The binder covers a largely hydrophobic stretch of helices and loops, where methionine, leucine and phenylalanine side chains lie among polar serines and glutamines. This surface belongs to a DUF2267 domain-containing protein from Hyphomicrobiales.

Target sequence: MEEFLNLVRQEIGVDENVAKLAVGHVLAFLQKECPEGALTEFFDKVPGAKALIELVESETVSGASVLGGLFSTGLMGLASKLNTLGLDMSQIQKLAHEIFKYAETILGKERVEVLAGSIPGLSQFI

The binder is a three-helix minibinder of 83 residues.

Starting sequence: SRRERARREREAAFRGMEAMFRAERRLKAAGGAEELIAVLRELIDDLADVIRELREAQADPEIIRMFQGGRRDAKAALRELEQ

Predicted structure:
Amino acid sequence: MEEFLNLVRQEIGVDENVAKLAVGHVLAFLQKECPEGALTEFFDKVPGAKALIELVESETVSGASVLGGLFSTGLMGLASKLNTLGLDMSQIQKLAHEIFKYAETILGKERVEVLAGSIPGLSQFI
Amino acid sequence: SRRERARREREAAFRGMEAMFRAERRLKAAGGAEELIAVLRELIDDLADVIRELREAQADPEIIRMFQGGRRDAKAALRELEQ
């Protein structure tokens, strides 16, 4: 996981804390949106991945908004959280590409294609 | 061409996402109801343009539905502010 976080820092041009939070948000999103148990093998093979999820779940993303989370769910919600960290759309797309590329090295192409296909609209970003 | 339509789809989708990011920042910084209403109206119009462009590019229906959902949510929020 640490080597992958260094790759994210380099490829996206963000500091270590931002990289950790960004990856954590993407992983938490995948855990929530993918079929139950779909990421079990990934968590077994990648020590530290769950810790990043726990990190972002323990942090409060901005307090109550006037809209109560206008873009709070799905791919929109994830993109909003990443943008709040300072990532523009180019960086968000690159992050998604790097995470799915890494996941392919762990789970294999077929498994990752199934995961990506389970989330509406995701294929446009990877 | 198919390649040109794919490029137009990606460009419109990115513009739509950027419009939503900008609207969110303005909503967080808003000092009163009048500013909130103005931001939501602008977002609703911006997303209408994006949806039209996506349809013209024959974009993935899931992408069109995503922005339709965002526009619908913005309209609901606007209605609550105008009660």
């Amino acid at each position: 996981m640490e080597e992958f976080l260094n790759l994210v820092r380099q490829e996206i041009g963000v500091d270590e804390n931002v990289a950790k939070l960004a990856v954590g948000h993407v992983l938490a999103f995948l855990q929530k949106e993918c079929p139950e148990g779909a990421l079990t093998e990934f968590f077994d093979k990648v020590p530290g991945a769950k810790a990043l999820i726990e990190l972002v779940e323990s942090e409060t993303v901005s307090g109550a908004s006037v809209l109560g989370g206008l873009f709070s769910t799905g791919l929109m919600g994830l993109a909003s959280k990443l943008n709040t960290l300072g990532l523009d759309m180019s960086q968000i797309q690159k992050l998604a590409h790097e995470i799915f590329k890494y996941a392919e090295t762990i789970l294999g192409k077929e498994r990752v294609e199934v995961l990506a296909g389970s989330i509406p609209g995701l294929s446009q970003f990877i | 061409s198919r390649r040109e339509r794919a490029r137009r789809e990606r460009e419109a989708a990115f513009r739509g996402m950027e419009a939503m990011f900008r609207a969110e920042r303005r909503l967080k910084a808003a000092g009163g109801a009048e500013e909130l209403i103005a931001v939501l109206r602008e977002l609703i119009d911006d997303l209408a343009d994006v949806i039209r462009e996506l349809r013209e590019a024959q974009a993935d229906p899931e992408i069109i539905r995503m922005f339709q959902g965002g526009r619908r949510d913005a309209k609901a929020a606007l209605r609550e502010l105008e009660q």

All structures and binding outcomes here are computed predictions, with no experimental measurement behind them. Each variant is made from the incumbent, the best design so far, and compared with it. Swaps always refer to binder residues.

## Variant 1: M17->V

M17->V, in helix 1, decreases predicted affinity. The methionine lies against target M76 and M89, whereas the valine variant cannot be placed reliably on the target. A short, beta-branched side chain may lack the reach needed here, and it also suits a helix less well. The starting design remains the incumbent.

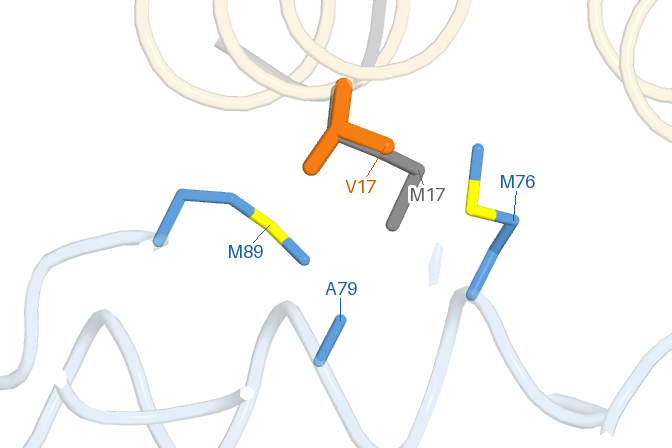
M17->V near target M76, A79 and M89, with the old side chain gray, the new one orange and target residues blue. Throughout, dashed lines are the polar contacts of just the one model drawn; the text counts only contacts that most of the models share.

## Variant 2: F14->M

The calculation disfavors F14->M, one turn earlier in helix 1. The phenylalanine meets target M89, Q93 and F125. Flexible methionine may be a poor substitute for a broad, rigid ring, although the new complex is too uncertain to show what it touches. F14 stays.

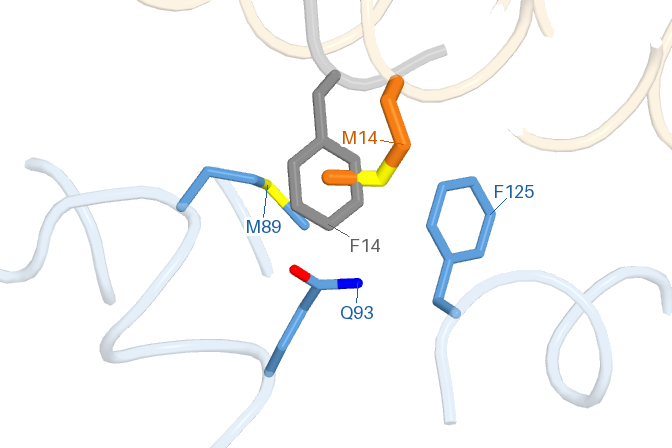
F14->M beside target M89, Q93 and F125.

## Variant 3: A13->F

With A13->F in helix 1, predicted affinity increases. Alanine has no consistent contact, while phenylalanine reaches target L75, G121, Q124 and F125, probably covering hydrophobic surface that was left bare.

Nearby, binder R10 gains hydrogen bonds to target Q93 and the Q124 backbone, and target Q124 now touches binder F14 instead of I63. This variant becomes the incumbent.

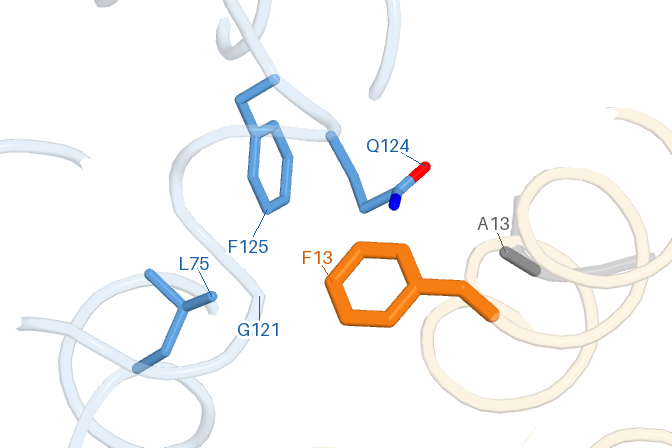
A13->F with target L75, G121, Q124 and F125.

## Variant 4: R10->H and F67->D

Pairing R10->H in helix 1 with F67->D in helix 3 leaves predicted affinity about the same. Histidine replaces arginine's hydrogen bonds with a bond to target Q124, and aspartate only grazes target M76, where phenylalanine rested. New contacts may compensate: binder M17, I63 and M66 meet target F125, Q124 and P120, respectively. Neither swap is kept.

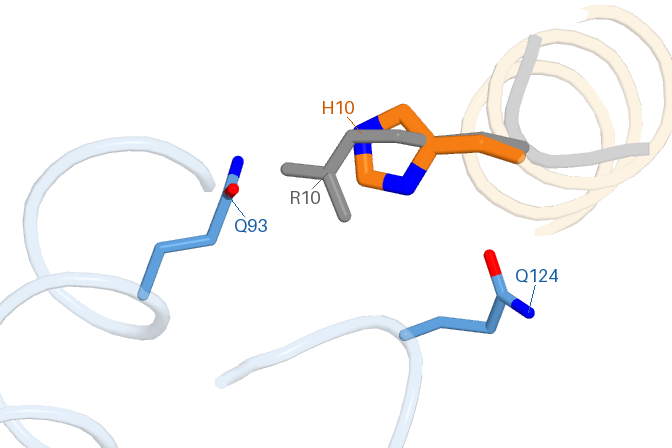
R10->H next to target Q93 and Q124.

## Variant 5: R10->K and F13->H

Together, R10->K and F13->H in helix 1 decrease predicted affinity sharply. Lysine loses arginine's hydrogen bonds to target Q93 and Q124. Histidine retains target G121 and Q124 but gives up the hydrophobic L75 and F125. A bond from binder K28 to target T84 also disappears. Both polar anchoring and hydrophobic cover seem to suffer, in unknown proportions, and the incumbent stands.

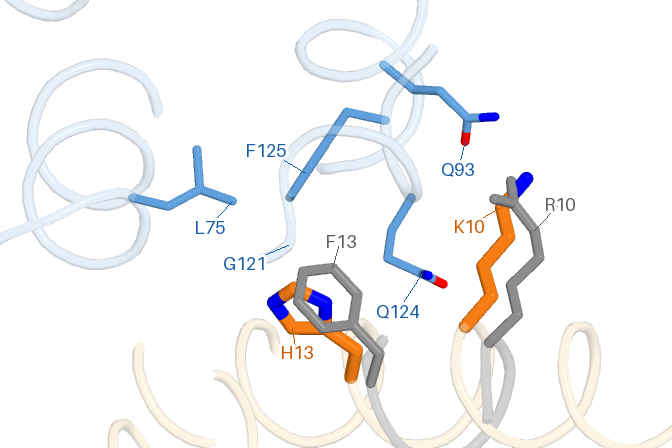
F13->H and R10->K among target L75, Q93, G121, Q124 and F125.

## Variant 6: E62->M and A74->W

The helix 3 swaps E62->M and A74->W make little difference to predicted affinity. Methionine touches target P120 as glutamate does. Tryptophan spreads across target L70, F71 and M76, where alanine only brushes L70. A wider footprint need not improve a design, and the contacts do not explain the tie. Both swaps are set aside.

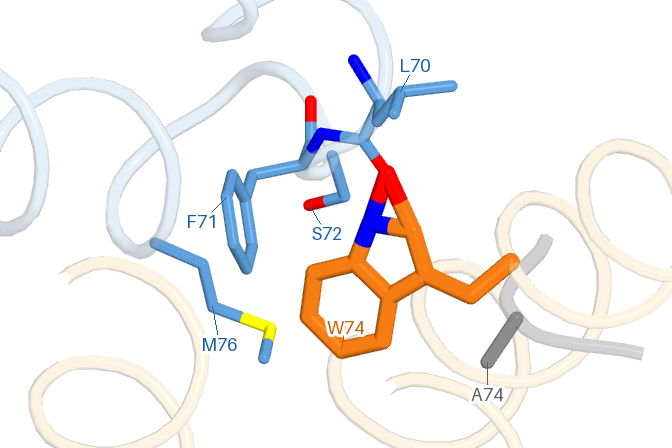
A74->W beside target L70, F71, S72 and M76.

## Variant 7: E24->W

E24->W, in helix 1, is disfavored by the calculation. Glutamate lies against target F71 and hydrogen-bonds to S80. Tryptophan touches both, plus A79 and N83, but loses that bond. The bonds from binder R10 to target Q93 and binder K28 to target T84 go too. Extra bulk apparently fails to repay the lost polar interactions, so E24 remains.

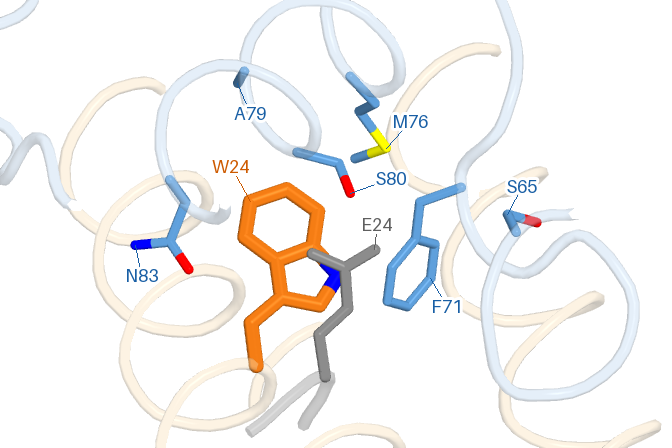
E24->W with target F71, A79, S80 and N83 among the surrounding residues.

## Variant 8: F14->L and F21->W

Predicted affinity decreases when helix 1 takes F14->L and F21->W. Of target M89, Q93, Q124 and F125, leucine 14 keeps only F125. Tryptophan 21 retains target N83 and M89 but exchanges A79 and I92 for the charged D88. Binder R10 also loses its bond to target Q93. Either swap could worsen the hydrophobic fit, and neither is carried forward.

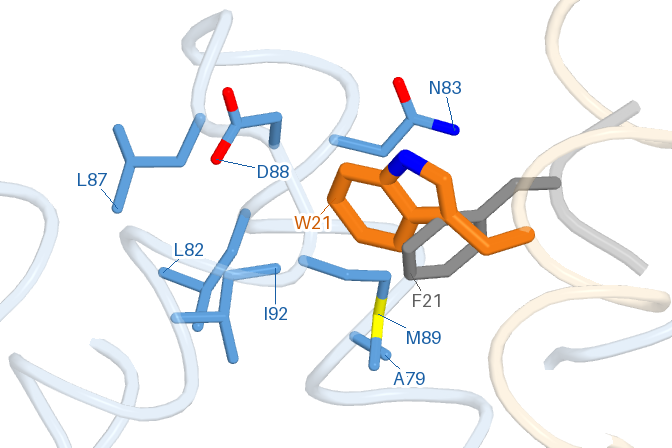
F21->W amid target residues including A79, N83, D88, M89 and I92.

## Variant 9: F14->Y

F14->Y adds just a hydroxyl to helix 1, and predicted affinity decreases. Tyrosine keeps target M89 and hydrogen-bonds to Q93 and the Q124 backbone. However, it loses target F125, and binder R10 no longer bonds to target Q93. New hydrogen bonds may bring little when they displace existing interactions and require a polar group to shed water. The incumbent keeps F14.

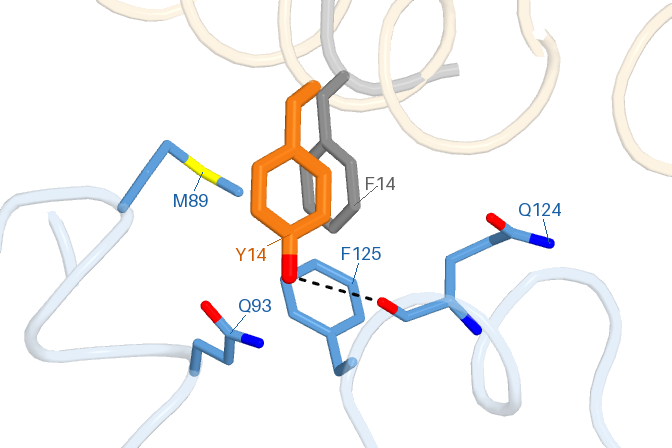
F14->Y near target M89, Q93, Q124 and F125.

## Variant 10: G70->H

The calculation favors G70->H in helix 3. Glycine scarcely reaches target M76, whereas histidine rests against it. The side chain may fill a gap, and replacing glycine may also steady the helix.

Neighboring contacts shift: target M76 gains binder F21 and loses binder M66, while target F71 gains binder L27 and loses binder L43. Despite losing the bond from binder K28 to target T84, this is the new incumbent.

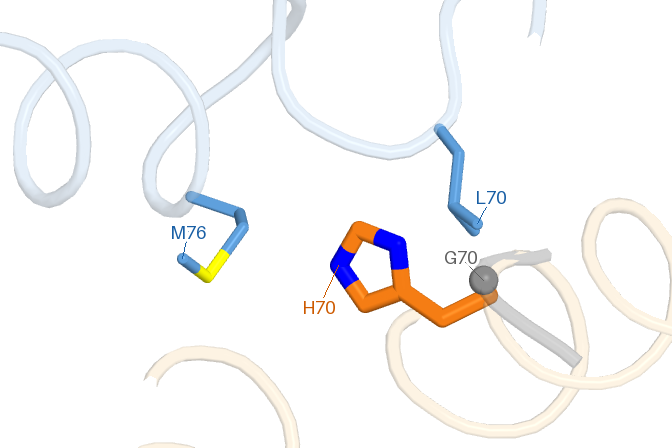
G70->H alongside target L70 and M76.

## Variant 11: L36->M and E62->R

Combining L36->M in helix 2 with E62->R in helix 3 increases predicted affinity. Methionine makes glancing contact with target L67, where leucine had no stable partner. Arginine preserves the contact with target P120 and donates a hydrogen bond to the G117 backbone, which a charged glutamate cannot do. That bond is a plausible contributor, but neither swap is tested alone. Both join the incumbent.

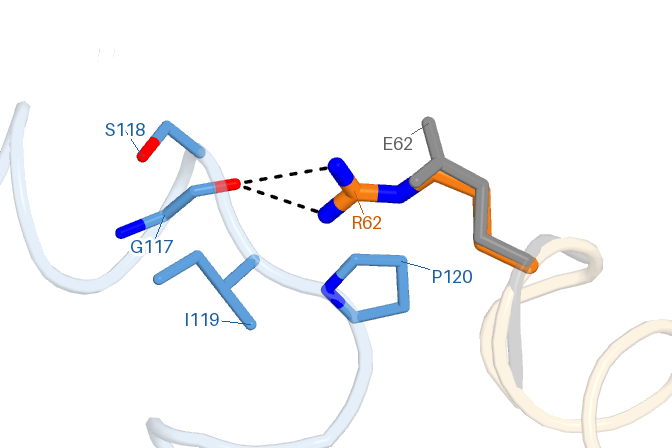
E62->R beside target G117, S118, I119 and P120.

## Variant 12: E9->Q and I63->T

E9->Q in helix 1 and I63->T in helix 3 are disfavored as a pair by the calculation. Glutamine hydrogen-bonds to target Q124, which glutamate only skims. Threonine has faint contact with target P120 and G121, whereas isoleucine sits against G121. Looser packing at this loop may outweigh the added bond, though the effects cannot be separated. The incumbent is unchanged.

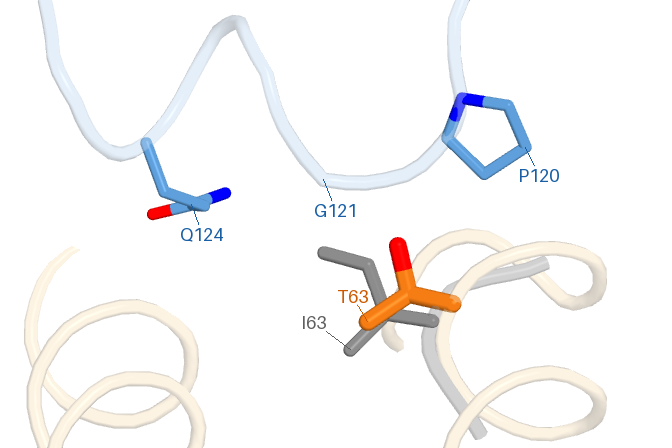
I63->T near target P120, G121 and Q124.

## Variant 13: E9->D

Shortening a helix 1 side chain with E9->D decreases predicted affinity. Both acids have only marginal contact with target Q124, so the contacts offer no explanation. Aspartate's lower tendency to form helices is one possibility. E9 is retained.

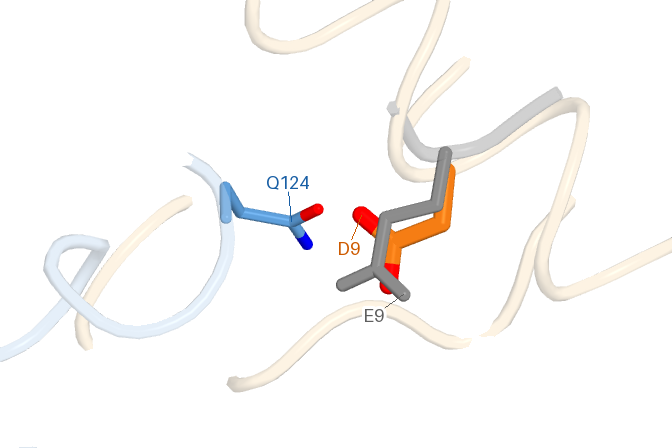
E9->D next to target Q124.

## Variant 14: R10->M and E24->L

A large decrease in predicted affinity follows R10->M and E24->L, both in helix 1. Methionine loses arginine's bonds to target Q93 and Q124, merely brushing the latter. Leucine still touches target F71 and S80 but cannot hydrogen-bond to the serine. Removing polar anchors at widely separated points on the helix probably accounts for the cost. Both swaps are dropped.

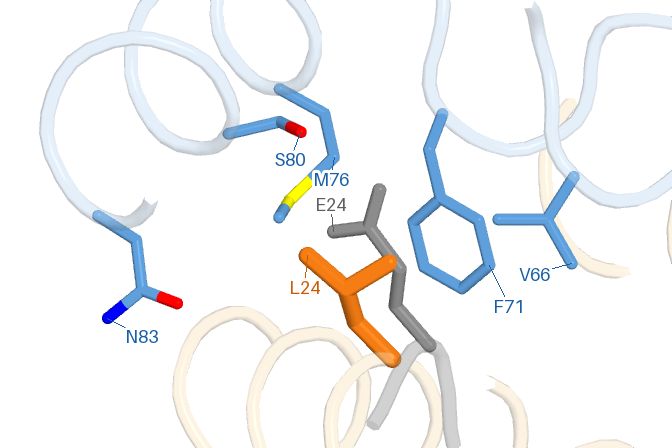
E24->L with target V66, F71, M76, S80 and N83.

## Variant 15: M17->L and F21->L

Predicted affinity increases with M17->L and F21->L in helix 1. Leucine 17 keeps target M89 but loses M76. Leucine 21 keeps target M76, A79 and N83 but loses M89 and I92.

These thinner contacts do not explain the gain. Leucine suits helices well and has less flexibility to surrender than methionine, which may help, but neither swap can be credited individually. The pair forms the new incumbent.

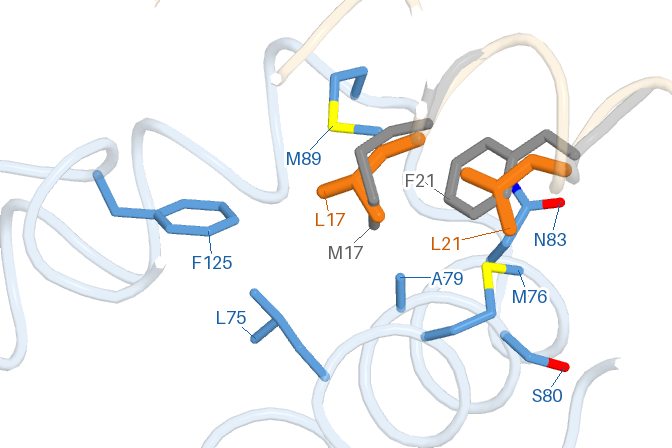
M17->L and F21->L among target residues including M76, A79, N83 and M89.

## Variant 16: F13->Q and E18->L

The calculation disfavors the helix 1 combination of F13->Q and E18->L. Glutamine stays against target G121 and Q124 and bonds to the G121 backbone, but loses L75 and F125. Leucine 18 touches target M89 just as glutamate does, while binder R10 loses its bond to the target Q124 backbone. As with histidine at position 13, lost hydrophobic cover is a likely factor, though again a second swap is present. The incumbent holds.

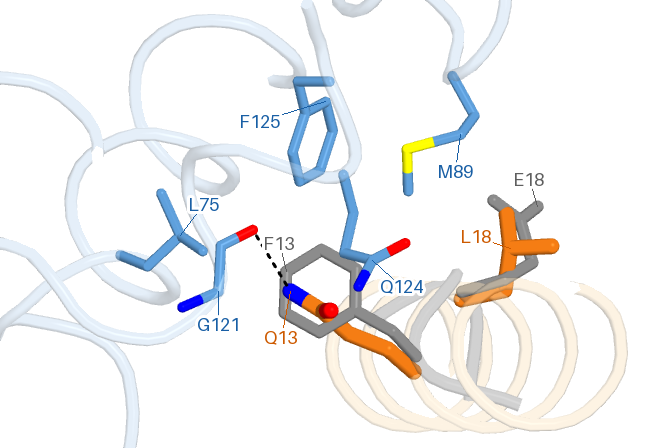
F13->Q and E18->L with target L75, M89, G121, Q124 and F125.

## Variant 17: F14->T and E24->V

With F14->T and E24->V in helix 1, predicted affinity decreases steeply. Threonine maintains none of the ring's contacts with target M89, Q93, Q124 and F125. Valine keeps target F71 but loses the S80 hydrogen bond, and binder R10 loses its bond to the target Q124 backbone. Both new residues are beta-branched and may also destabilize the helix. Gains elsewhere, including a bond from binder K28 to target T84, apparently cannot compensate, and neither swap is kept.

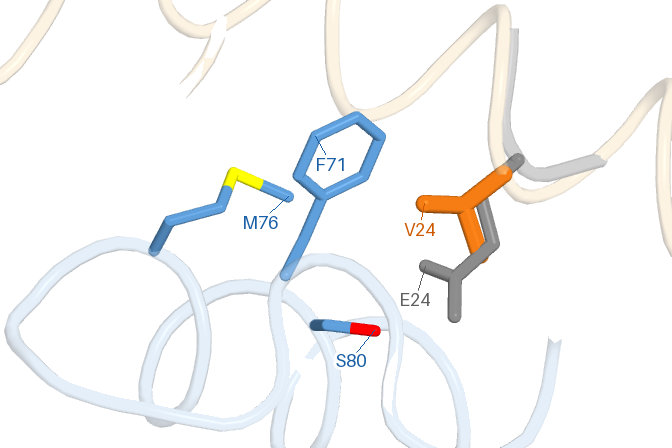
E24->V near target F71, M76 and S80.

## The final design

Variant 15 is the best overall, with predicted affinity far above that of the start and a confidently modelled interface. It carries A13->F, M17->L, F21->L, L36->M, E62->R and G70->H.

Final sequence: SRRERARREREAFFRGLEAMLRAERRLKAAGGAEEMIAVLRELIDDLADVIRELREAQADPRIIRMFQGHRRDAKAALRELEQ

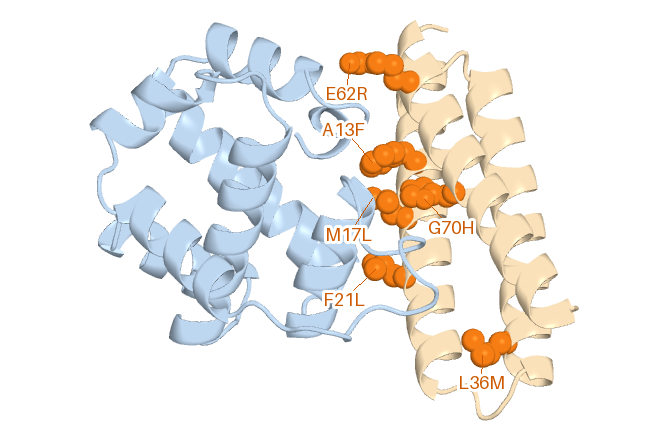
The whole final complex, with the target pale blue, the binder pale orange and side chains that differ from the start as orange spheres.

## What this target wants from a binder

The predictions favor a hydrophobic face on helix 1 with a hydrogen-bonding residue toward each end. Phenylalanine is preferred at binder positions 13 and 14, where the rings together cover target L75, M89, Q124 and F125. Leucines at 17 and 21, favored as a pair, continue that face over target M89, M76 and A79. Flanking them, binder R10 bonds to target Q93 and the Q124 backbone, and binder E24 bonds to target S80.

Around this core, the calculation favors histidine over glycine at binder position 70, against target M76. It also favors binder R62, bonded to the target G117 backbone, in combination with binder M36 near target L67. Binder M20, L27 and L40 supply further hydrophobic contact with the target's L67 and F71 loop, although no swap tests them.

The predictions argue against replacing either phenylalanine with a smaller or more polar residue, and against valine at 17 or aspartate at 9. Every variant with a hydrophobic residue at 24 is disfavored, as are the paired swaps that leave position 10 without a hydrogen bond. Added bulk or an extra hydrogen bond is no guarantee of higher predicted affinity, especially when it costs an existing aromatic contact or polar anchor.